# Substitutions in a nanobody against a Roadblock/LAMTOR2 domain

An aspartate in a loop of the Roadblock/LAMTOR2 domain-containing protein from Allacma fusca stood out at the binding site, where a phenylalanine, a serine and a tyrosine of the starting nanobody converged on it. All structures and binding changes described here came from computational prediction, not measurement.

Target sequence: MQADDIDDTVKRIAGHRGVLGVIIAARDGMPIKTTMDNTSTVLYVGTAIALFERSQSLVRDVDPSNALQFMRIRTAKYELMVSVEEEYIVVAVQNTKFTE

Starting nanobody: QVQLVESGGGSVQAGGSLRLSCAASGQTDSLAAFGWFRQAPGKEREGVAALFRVGGSTYYADSVKGRFTVSLDNAKNTVYLQMNSLKPEDTALYYCAAKKPSFGTTDPFADFEYWGQGTQVTVSA

That aspartate, target D37, faced CDR2, the nanobody's second binding loop. CDR1 met target R17, and CDR3 reached across target L20, T35 and V10. Numbering runs sequentially along each chain and follows no antibody scheme. Each mutant was made from, and compared with, the working design, meaning the best nanobody so far.

## Y59→H and P101→L

Binder Y59 in CDR2 hydrogen-bonded to target D37, while P101 in CDR3 rested on target L20, G21 and T35. The pair of substitutions was a large predicted loss for binding and was discarded. No reliable complex emerged, so neither could be blamed individually.

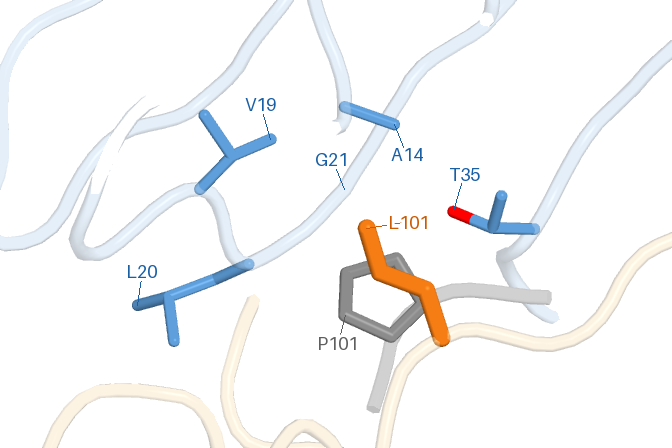
P101→L, with the old side chain gray, the new one orange, and target residues including L20, G21 and T35 blue. These views use one predicted model apiece and draw its polar contacts as dashes; the text follows the consensus of the predictions, so the two can differ.

## S30→N and F103→E

Binder S30 in CDR1 hydrogen-bonded to the backbone of target G18, and F103 in CDR3 touched target V10 and T35. After these substitutions, the binder was expected to bind about as before, and they were not kept. N30 bonded to the target backbone at H16, G18 and V19. E103 still touched target V10 but approached the like-charged D7, and binder D29 lost its hydrogen bond to target N95. Gains and penalties may have cancelled.

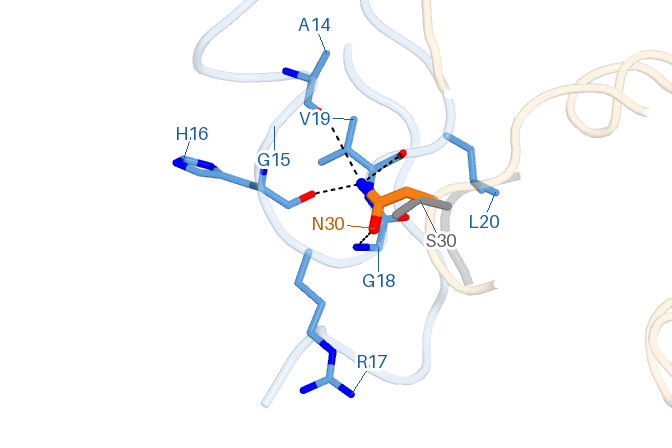
S30→N beside target H16, R17, G18 and V19.

## Y59→K and F103→Y

This mutant replaced the binder tyrosine at target D37 and added a hydroxyl to the ring at target V10 and T35. It was expected to weaken the complex greatly and was dropped. Its placement was uncertain, but offering aspartate an opposite charge was apparently not enough.

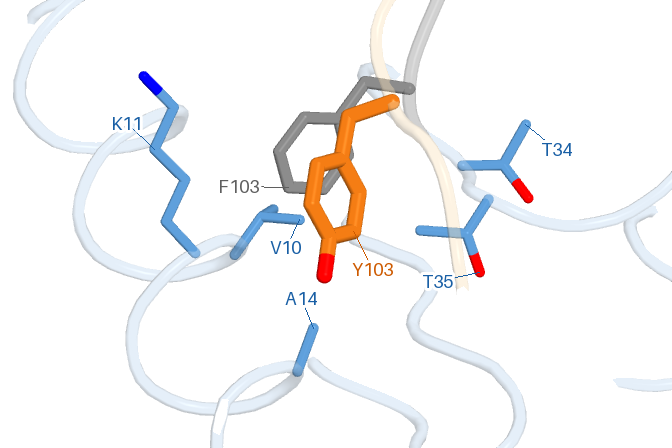
F103→Y near target V10 and T35.

## F52→R

Binder F52 in CDR2 lay against target D37. Arginine there was a predicted loss for binding and was rejected. No dependable geometry was available, although this single substitution suggested that the flat ring suited the site better than a flexible cation.

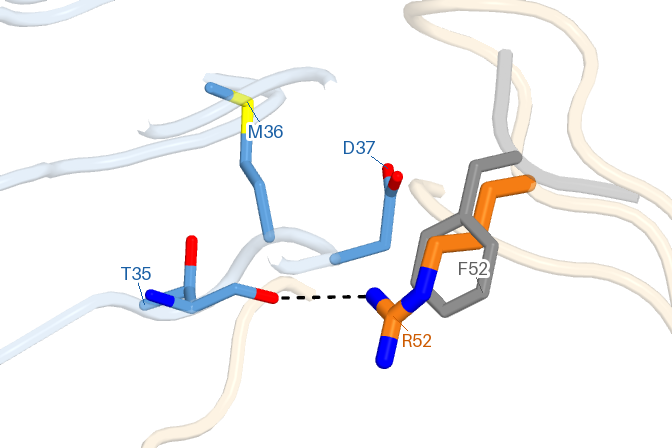
F52→R beside target T35, M36 and D37.

## Y59→H and P101→Q

Histidine again replaced the binder tyrosine at target D37, while glutamine replaced the proline over target L20, G21 and T35. After both changes, the binder was predicted to bind far more loosely, so the working design stood. The new contacts were unresolved. The shared histidine, the loss of proline's rigidity, or both could explain the resemblance to the first mutant.

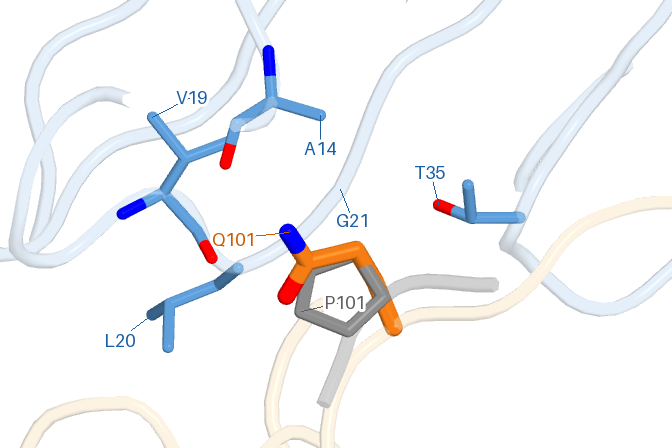
P101→Q near target L20, G21 and T35.

## F52→K and V54→L

Binder F52 touched target D37, and V54, also in CDR2, nestled among target L20, M36, Y44, Y78 and V93, with a backbone hydrogen bond to S40. The substitutions were expected to weaken the complex severely and were set aside. No clear binding mode remained. Leucine may have crowded the pocket, but losing the F52 ring could also have been responsible.

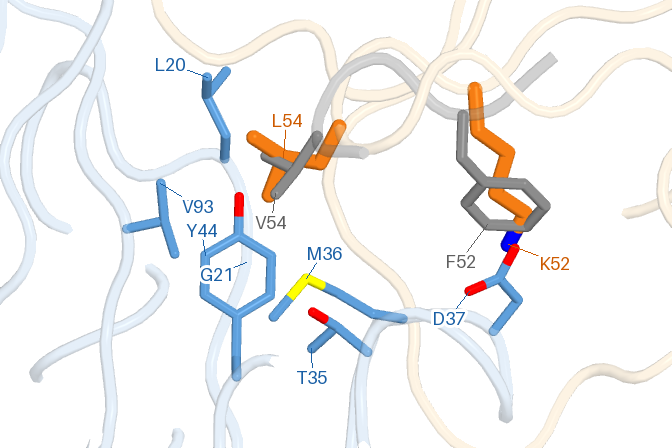
V54→L and F52→K among target L20, M36, D37, Y44 and V93.

## F103→I and P108→Q

In CDR3, binder F103 touched target V10 and T35, whereas P108 had no lasting contact with the target. Together the substitutions were a predicted gain for binding, and both entered the working design. I103 lay against target D7 and V10, and binder G104 gained a main-chain hydrogen bond with target T34. The smaller, branched side chain may have let the loop settle against that strand, although an indirect effect of Q108 could not be excluded.

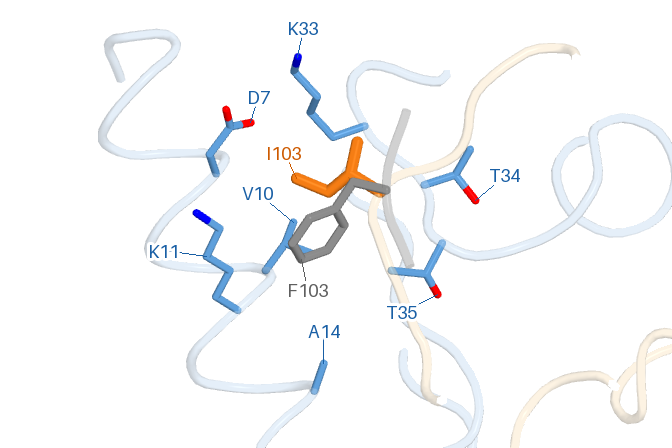
F103→I near target D7, V10, T34 and T35.

## G104→M

Binder G104 in CDR3 held target T34 backbone to backbone. After G104→M, the binder was predicted to bind more tightly, and this mutant became the working design. Methionine kept the hydrogen bond and spread over target T34, T35 and M36. Its flexible, nonpolar side chain probably buried surface that glycine had left uncovered.

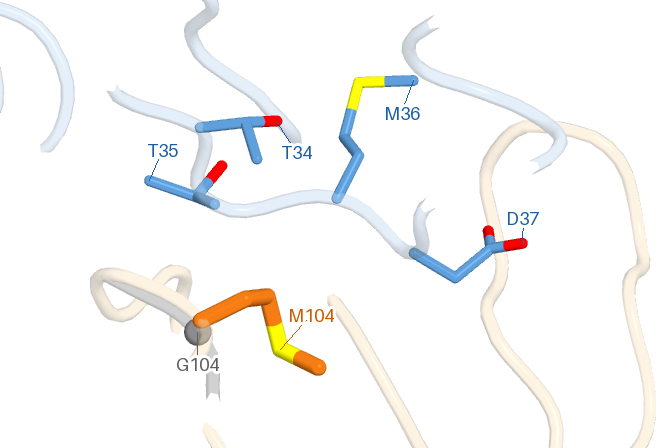
G104→M alongside target T34, T35 and M36.

## I103→M

Binder I103 rested on target D7 and V10. Methionine here was expected to weaken the complex, so isoleucine stayed. M103 retained those neighbours and also reached target K33, so the contacts alone did not explain the loss. A stiffer, branched side chain may have held the loop better.

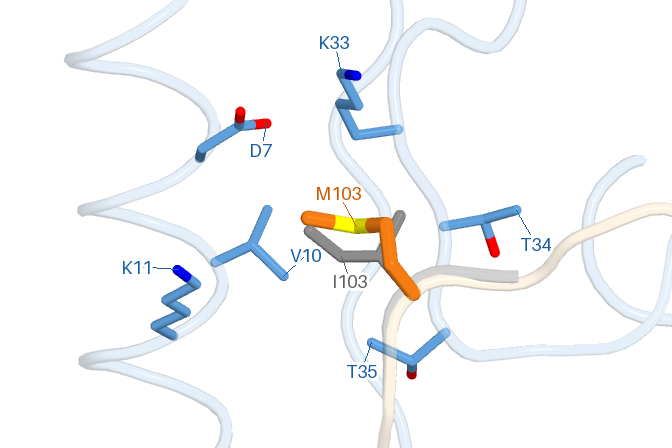
I103→M near target D7, V10 and K33.

## D29→E and G55→P

Binder D29 in CDR1 engaged target R17 through a salt bridge, N95 through a backbone hydrogen bond, and F98 through packing. Binder G55 in CDR2 grazed target S40 and Y44. The pair was a computed loss for binding and was not retained. E29 preserved its interactions and P55 met target S40, but binder F52 left target D37, and V54 lost target M36 and its bond to S40. Proline's restricted backbone may have distorted CDR2.

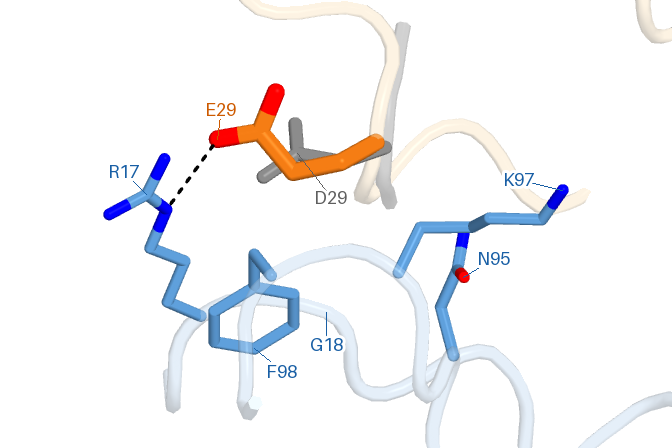
D29→E beside target R17, N95 and F98.

## R53→D and P101→I

Binder R53 in CDR2 and P101 both touched target L20, with the proline also reaching T35. After these substitutions, much looser binding was predicted, and neither was kept. The nanobody could not be placed reliably, leaving charge reversal and altered CDR3 shape as possible causes.

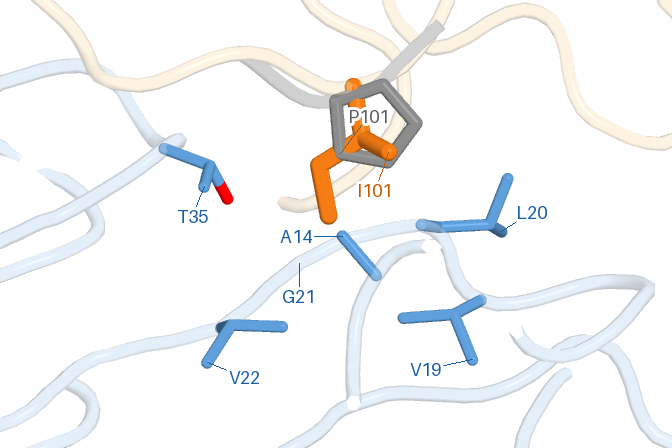
P101→I near target L20 and T35.

## A32→F and M104→N

Binder A32 in CDR1 only brushed target L20, while M104 covered target T34 through M36. This mutant was expected to weaken the complex sharply and was discarded. No trustworthy structure showed why. Added bulk near target L20 and a shorter, polar side chain in CDR3 were both plausible costs.

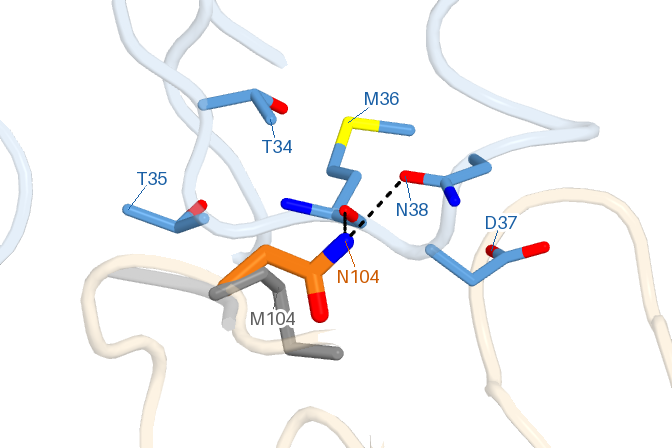
M104→N alongside target T34, T35 and M36.

## R53→E and V54→T

Binder R53 leaned on target L20, and V54 occupied the pocket of target L20, M36, Y44 and V93. The combination was a large predicted loss for binding and was rejected. E53 shifted to target Y78. T54 stayed in the pocket but exchanged the backbone bond to target S40 for one to Y44. Burying a hydroxyl among nonpolar groups may have been costly, as may the neighbouring charge reversal.

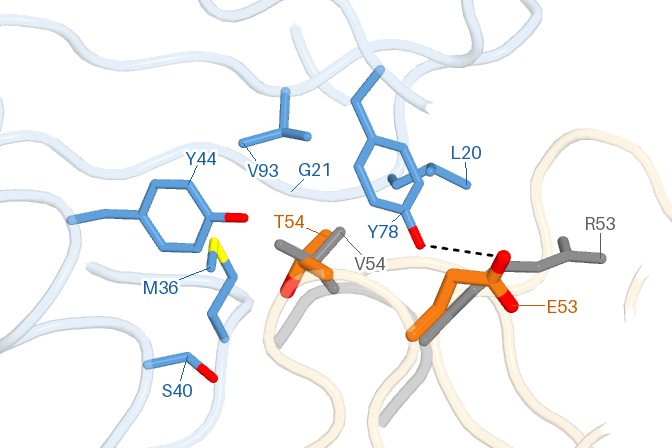
V54→T and R53→E among target L20, M36, Y44, Y78 and V93.

## I103→K

Lysine replaced the binder isoleucine that touched target D7 and V10. Afterward, the binder was expected to bind far more loosely, and isoleucine was retained. K103 formed no salt bridge with target D7, left V10, and merely skimmed K33, T34 and T35. Losing the nonpolar contact with target V10 probably mattered.

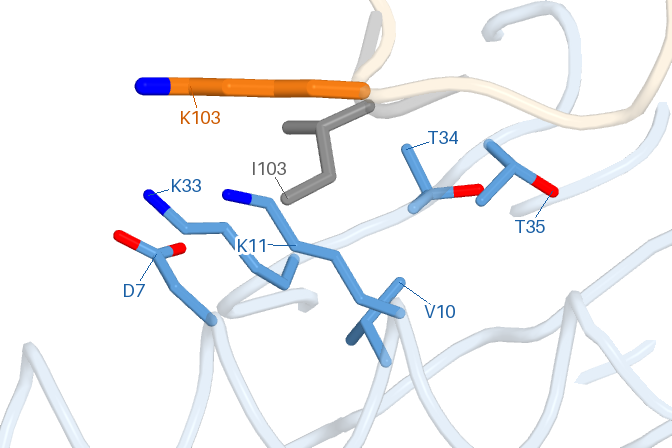
I103→K near target D7, V10 and K33.

## S30→Q and G55→F

Binder S30 bonded to the backbone of target G18, and G55 lightly contacted target S40 and Y44. The substitutions were expected to weaken the complex greatly and were dropped. Q30 touched target R17 and G18 without the hydrogen bond, and F55 reached target T39 and L43. Binder R53 lost target L20 and V54 lost its bond to target S40, suggesting that the ring had displaced CDR2.

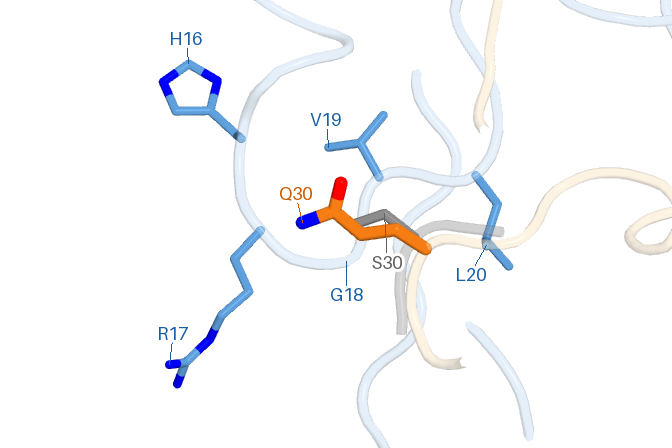
S30→Q beside target R17 and G18.

## D29→Q and P101→L

Binder D29 paired with target R17 and contacted N95 and F98, while P101 sat on target L20 and T35. This mutant was a large computed loss for binding and was not adopted. Its contacts were indeterminate, though glutamine could not have supplied the salt bridge, nor leucine the backbone constraint of proline.

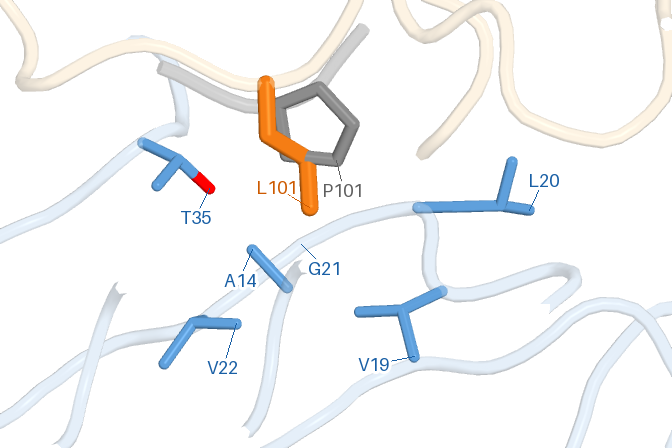
P101→L near target L20, G21 and T35.

## The design with F103→I, G104→M and P108→Q

The best design overall carried these three CDR3 substitutions. It was predicted to bind far better than the starting nanobody, with moderate confidence in the modelled interface.

Final nanobody: QVQLVESGGGSVQAGGSLRLSCAASGQTDSLAAFGWFRQAPGKEREGVAALFRVGGSTYYADSVKGRFTVSLDNAKNTVYLQMNSLKPEDTALYYCAAKKPSIMTTDQFADFEYWGQGTQVTVSA

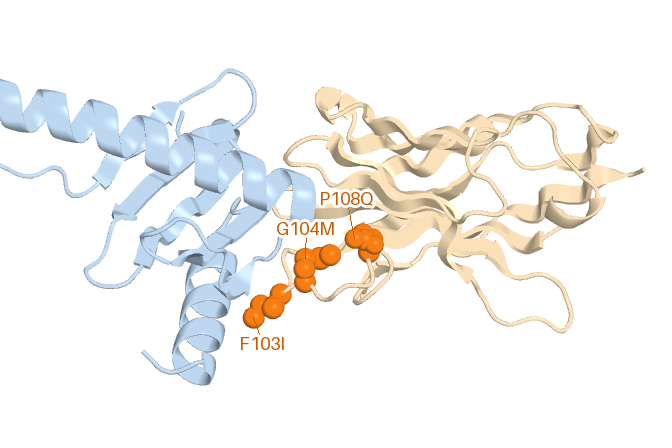
The final complex, with the target pale blue, the binder pale orange, and the side chains from F103→I, G104→M and P108→Q as orange spheres.

## What the predictions favored

The predictions favored nonpolar side chains of fitting shape in CDR3: a compact, branched residue at binder position 103 against target V10, and methionine at 104 along target T34 through M36, with its backbone bonded to T34. Single substitutions supported both choices, whereas the contribution of binder Q108 was never isolated.

Elsewhere they favored keeping binder F52, S57 and Y59 around target D37, the small hydrophobic V54 in its pocket, R53 and P101 on target L20, and the acidic D29 at target R17, with a hydrogen-bonding side chain at binder position 30. Of these, only F52 was tested alone, and S57 was never varied.

The changes to avoid were lysine or methionine at binder position 103 and cations in place of the aromatic rings around target D37. Paired substitutions also argued, less firmly, against replacing binder P101, making position 53 acidic, or putting a rigid or bulky residue at position 55.